Client: My target is an XRE family transcriptional regulator from Burkholderiales, possibly just one domain of it: MRHSYEFISTAATDAAKRLGERIRTARKARQLTLTQLEHQCRIHRATLGRLEKGDPNVTFAVILSVLEALGELSELELILSRPEVPKHKRETPAIELDTDF

My starting design is a 78-residue minibinder: GPGPSKKDILEFYLSTLEDLKKQVSSEADKAIAQAAMMAADDAIEEADAGEEPSDETFFYLSLFILGVIGYLYKRRRQ

Where do they meet?

Consultant: Every structure and binding outcome here is computed rather than measured. The site includes the target's helical residues R24, R27, K28, L34, T35, Q36, R45, G49, E52 and K53, and its loop residues Q31, L32 and T33. The binder faces it with its second helix, through Q34, M38, D41, D42 and E45. Each mutant is built on the incumbent, the best design so far, and compared with it.

Client: Does L to K at position 14 hurt the binder's binding?

Consultant: Yes, it is predicted to hurt. The binder's L14, in the first helix, only grazes the target's T35, yet the lysine mutant has no reliable docked arrangement. So faint a contact hardly explains that. The leucine may help hold the binder's own helices together.

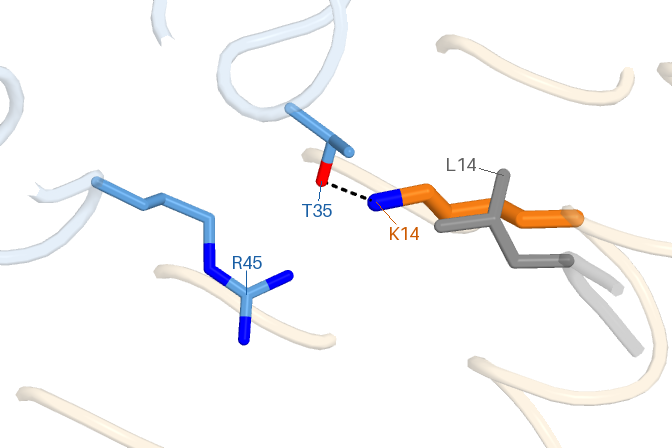
L to K at position 14 near the target's T35 and R45, with the old side chain gray, the new one orange and target residues blue. These views use one predicted model apiece and draw its polar contacts as dashes; some don't hold up in repeat predictions, and the text doesn't count them.

Client: Does E to L at position 45 enhance binding?

Consultant: No, it reduces predicted binding. The binder's E45 forms a salt bridge with the target's R24 and rests against its L34, though it also lies near the like-charged E52. With leucine, the complex becomes uncertain. A hydrophobic side chain could keep the packing, but presumably that cannot repay the lost charge pairing.

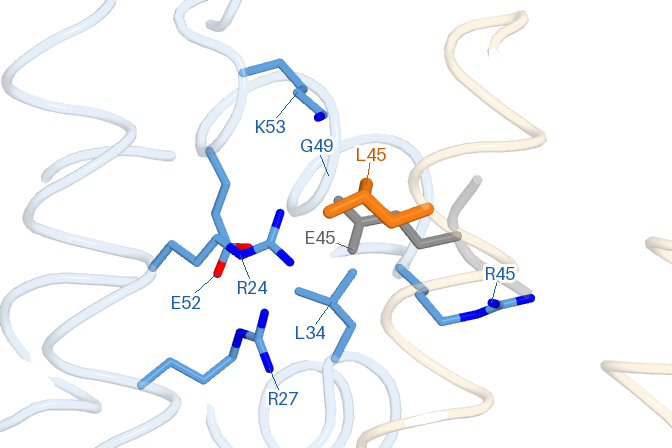
E to L at position 45, with the target's R24, L34 and E52.

Client: Is D to Y at position 42 a favourable change?

Consultant: No, it is computed to be strongly unfavourable. The binder's D42 pairs with two positive target residues, R24 and K28. Tyrosine is bulky and neutral, so it can form neither salt bridge, and no convincing complex emerges.

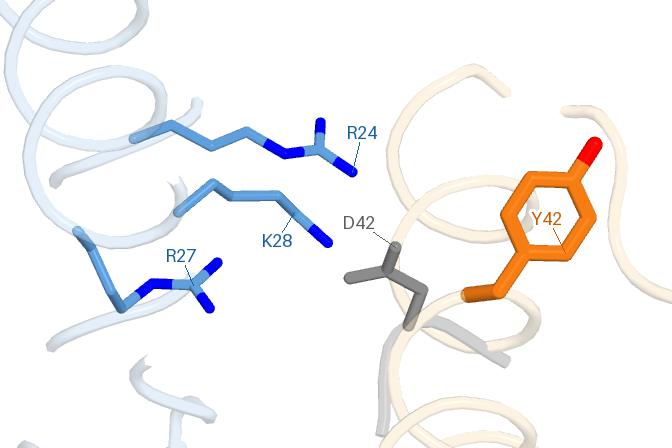
D to Y at position 42, with the target's R24, R27 and K28.

Client: Would E to K at position 45 hurt how the binder sticks?

Consultant: Yes, it's predicted to hurt badly, and the binder's placement is unresolved. Lysine might seem a partner for the target's E52, but it replaces the salt bridge to the target's R24 with a positive charge in a largely positive neighbourhood. Repulsion may be why it fares worse than leucine.

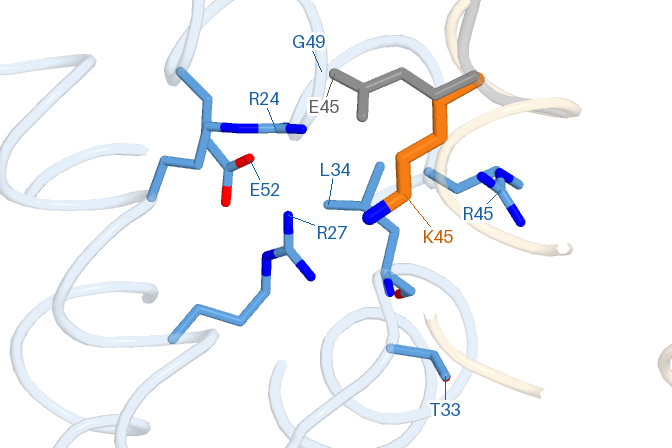
E to K at position 45, laid onto the earlier design's pose, with the target's R24, R27, L34 and E52.

Client: Does binding survive Q to K at position 34 intact?

Consultant: No, modelled binding weakens sharply. The binder's Q34 hydrogen bonds to the target's Q36 and to the backbone of its Q31. The lysine mutant finds no dependable fit. Glutamine's amide both donates and accepts hydrogen bonds, whereas lysine only donates and adds positive charge, and either difference could matter.

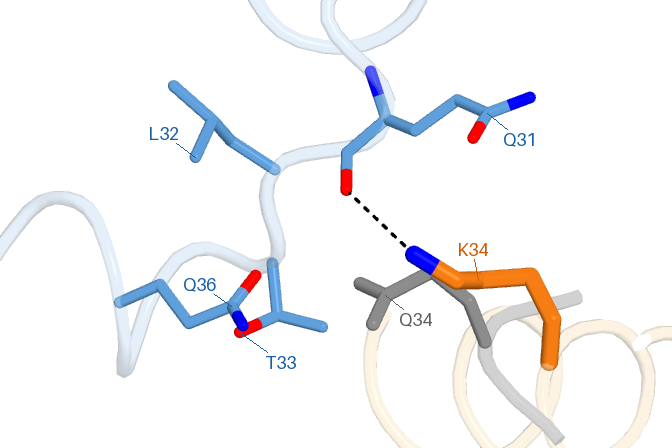
Q to K at position 34, with the target's Q31, L32, T33 and Q36.

Client: Does D to T at position 41 hurt binding?

Consultant: Yes, the predicted loss is large. The binder's D41 sits against the target's T33 and L34 and hydrogen bonds to the backbone of that L34. It also holds the target's R45 through a salt bridge and a backbone hydrogen bond. Threonine, branched and uncharged, probably cannot reproduce this network, and its complex is not clearly defined.

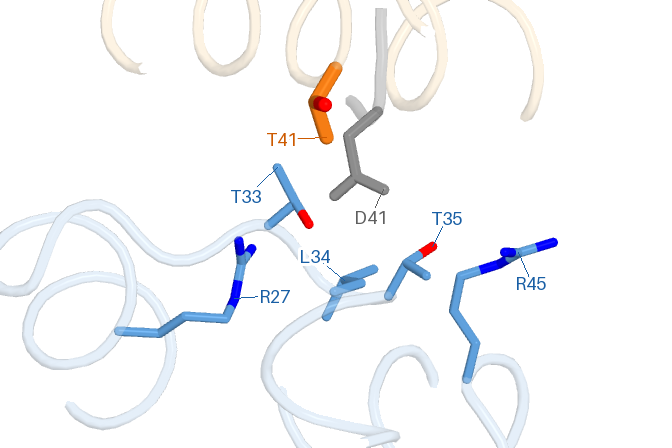
D to T at position 41, with the target's T33, L34 and R45.

Client: Does M to Q at position 38 enhance binding?

Consultant: No, it lowers predicted binding. The binder's M38 lies against the target's K28 and Q31. Glutamine trades that packing for a hydrogen bond to the backbone of the target's L32, and the binder's Q34 loses its bond to the target's Q36. The new polar contact seems worth less than what it displaces.

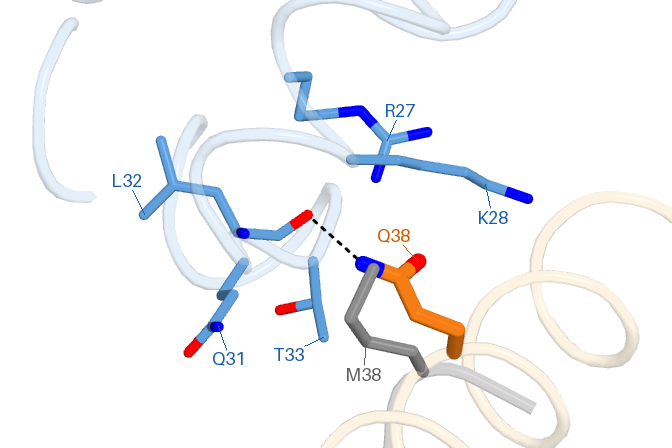
M to Q at position 38, with the target's K28, Q31 and L32.

Client: Is M to Q at position 37 favourable?

Consultant: It is predicted to be neutral, so the incumbent stays. Either side chain just brushes the target's T33 and Q36, which may explain the tolerance. The salt bridge from the binder's D42 to the target's R24 also drops out, without an evident cost.

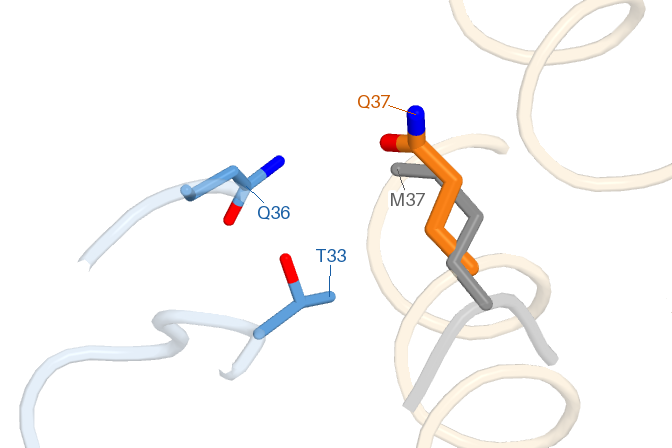
M to Q at position 37, with the target's T33 and Q36.

Client: Would D to N at position 41 hurt?

Consultant: Yes, it's expected to hurt a great deal, leaving no trustworthy bound structure. Asparagine is nearly the shape of aspartate and can still hydrogen bond, but it cannot form the salt bridge to the target's R45. That points to the charge itself as important.

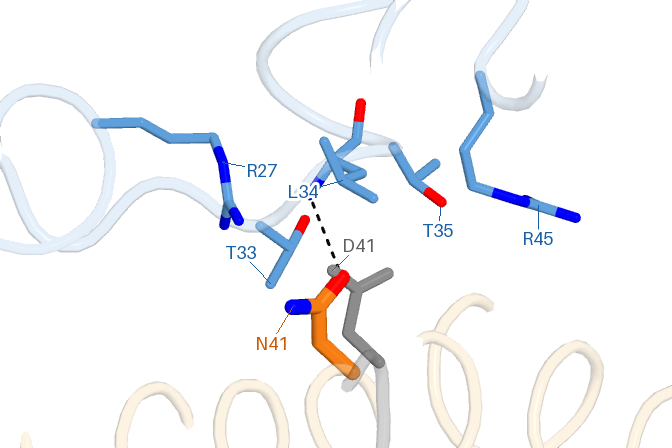
D to N at position 41, with the target's R27, T33, L34 and R45.

Client: Does binding survive E to A at position 46 intact?

Consultant: Yes, and it improves in the prediction, so this mutant becomes the incumbent. Neither residue keeps a consistent contact with the target, so the contacts don't explain the gain. Alanine may stabilise the binder's second helix or ease crowding among its acidic side chains.

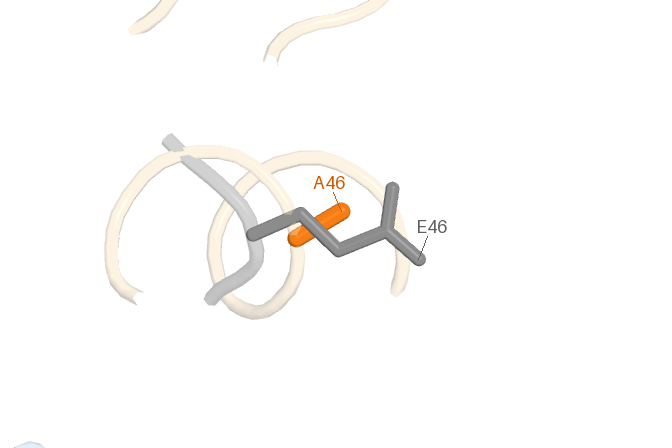
E to A at position 46, with no target residue close enough to be drawn.

Client: With A46 in place, does D to Q at position 42 hurt binding?

Consultant: Yes, severely by the prediction, and the docking is left in doubt. Glutamine is polar and smaller than tyrosine, but it too gives up the salt bridges to the target's R24 and K28. Hydrogen bonding alone appears to be insufficient here.

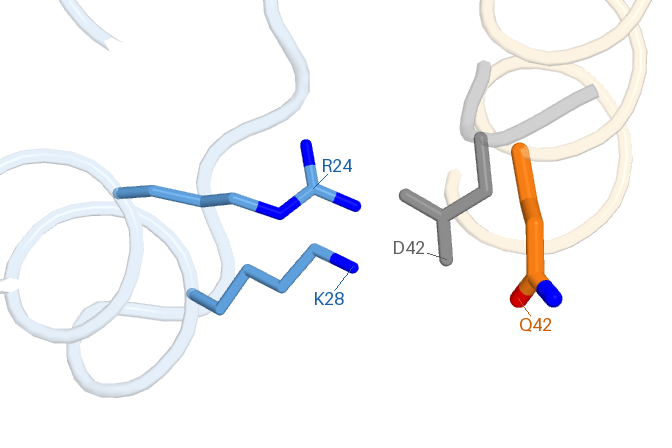
D to Q at position 42, with the target's R24 and K28.

Client: Does E to D at position 45 enhance binding?

Consultant: Yes, it greatly enhances predicted binding, and the new incumbent carries both D45 and A46. The glutamate, by now paired with the target's R24 and R27, gives way to a shorter acid that pairs with the target's K53. Packing against the target's L34 persists, as does the nearby like charge of its E52. The binder's A49 also comes to rest on the target's K53. My inference is that the shorter side chain keeps a useful charge while letting this end of the helix sit better.

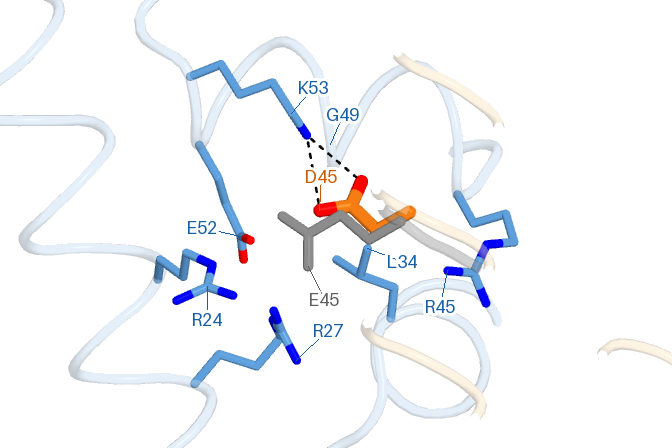
E to D at position 45, with the target's R24, R27, L34, E52 and K53.

Client: Is D to Y at position 45 favourable?

Consultant: No, it is very unfavourable in the prediction. The ring touches the target's R24, L34, G49, E52 and K53, but the salt bridge to K53 is gone. The target's R45 also loses its backbone hydrogen bond with the binder's D41 and its packing with the binder's I44. Broader contact at one position seems a poor exchange for charge pairing and well-seated neighbours.

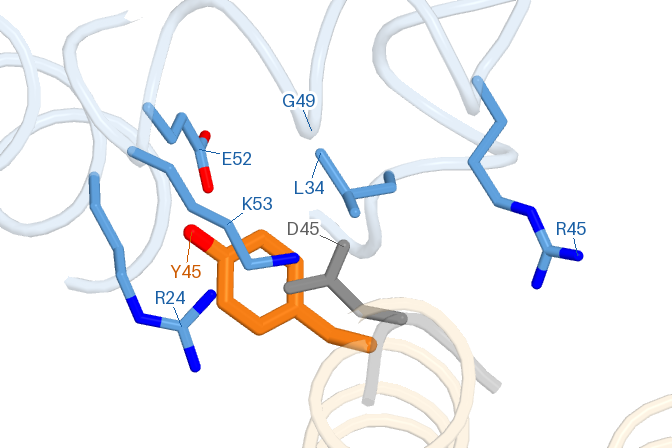
D to Y at position 45, with the target's R24, L34, G49, E52 and K53.

Client: Would D to E at position 48 hurt?

Consultant: No, the prediction shows no real effect, and the incumbent stands. The binder's D48 scarcely reaches the target's R45, while the longer glutamate forms a salt bridge with it. That arginine already pairs with the binder's D41, so another partner may add little.

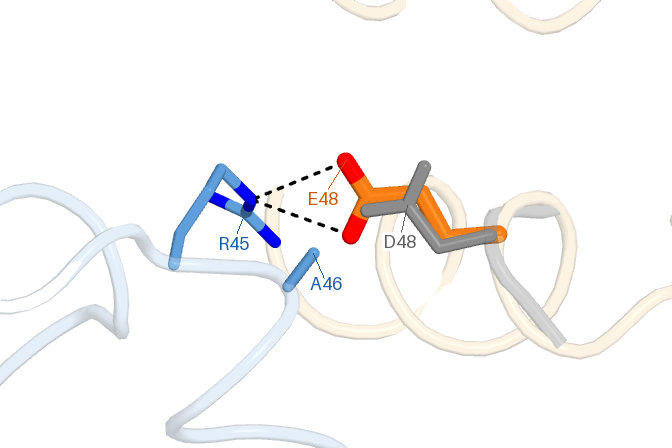
D to E at position 48, with the target's R45 and A46.

Client: Does binding survive D to Y at position 41 intact?

Consultant: No, predicted binding falls steeply. In the incumbent, the binder's D41 pairs with the target's R27 as well as its R45, and keeps its packing and backbone bonds. Tyrosine removes the charge and probably crowds the spot, and no credible complex results.

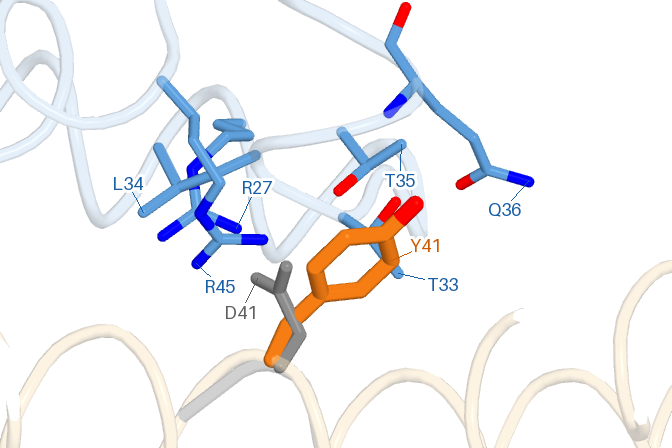
D to Y at position 41, laid onto the earlier design's pose, with the target's R27, T33, L34 and R45.

Client: On this incumbent, does M to Q at position 38 hurt binding?

Consultant: Yes, it is again predicted to hurt. The methionine now lies across the target's K28, Q31, L32 and T33. Glutamine keeps the packing on K28 and bonds to the backbone of L32, but lets the rest go. Both backgrounds suggest that this patch prefers a flexible, nonpolar side chain.

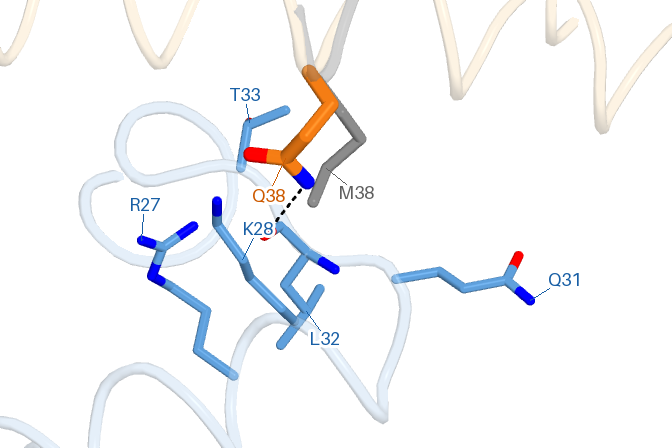
M to Q at position 38, with the target's K28, Q31, L32 and T33.

Client: Does D to L at position 41 enhance binding?

Consultant: No, it greatly reduces modelled binding, and the binder has no well-defined position on the target. Leucine branches like aspartate, but its side chain can neither pair with the target's R27 and R45 nor hydrogen bond to the backbone of its L34. Every replacement tried here lacks the negative charge, the likeliest common cause.

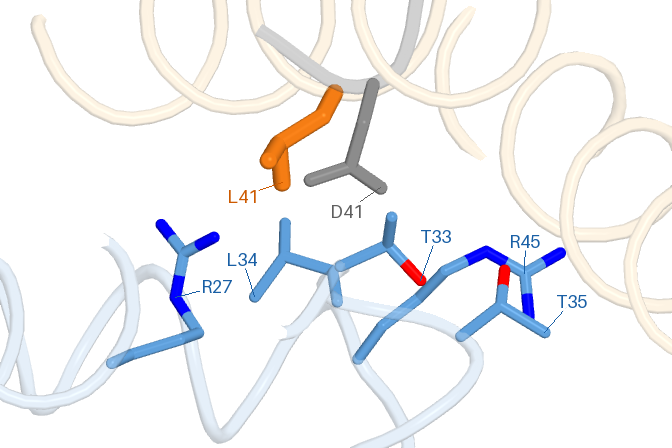
D to L at position 41, with the target's R27, T33, L34 and R45.

Client: Is D to E at position 42 favourable?

Consultant: No, it is predicted to be unfavourable, though less so than tyrosine or glutamine. Both salt bridges, to the target's R24 and K28, remain, so the contacts alone don't account for the loss. The longer, more flexible side chain may make them with poorer geometry.

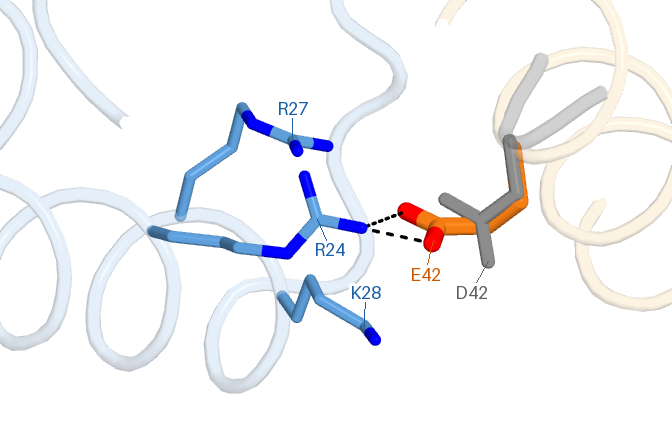
D to E at position 42, with the target's R24, R27 and K28.

Client: Which design comes out best?

Consultant: The one combining E to A at position 46 with E to D at position 45. Its modelled interface is confident, and it is predicted to bind far better than the start: GPGPSKKDILEFYLSTLEDLKKQVSSEADKAIAQAAMMAADDAIDAADAGEEPSDETFFYLSLFILGVIGYLYKRRRQ

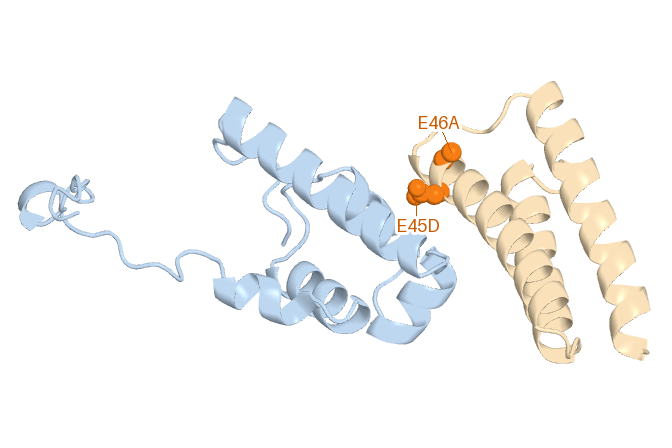
The whole final complex, with the target pale blue, the binder pale orange and the side chains that differ from the start as orange spheres.

Client: So what does this target want from a binder?

Consultant: The predictions favour a helix presenting short acidic side chains to a positive surface. The binder's D41 pairs with the target's R27 and R45 and bonds to the backbone of its L34. The binder's D42 pairs with the target's R24 and K28, and the binder's D45 with the target's K53. At positions 42 and 45, aspartate does better than glutamate.

Around those acids, the predictions favour the binder's Q34 for hydrogen bonds to the target's Q31 and Q36, and its M38 for packing along the target's K28, Q31, L32 and T33. The binder's I44 and A49 add packing on the target's R45 and K53, respectively. Alanine is preferred to glutamate at position 46, while positions 37 and 48 tolerate the one mutation tried at each.

They argue against neutral or bulky replacements for the three aspartates, lysine at positions 14, 34 or 45, and giving up the packing of M38 for a hydrogen bond.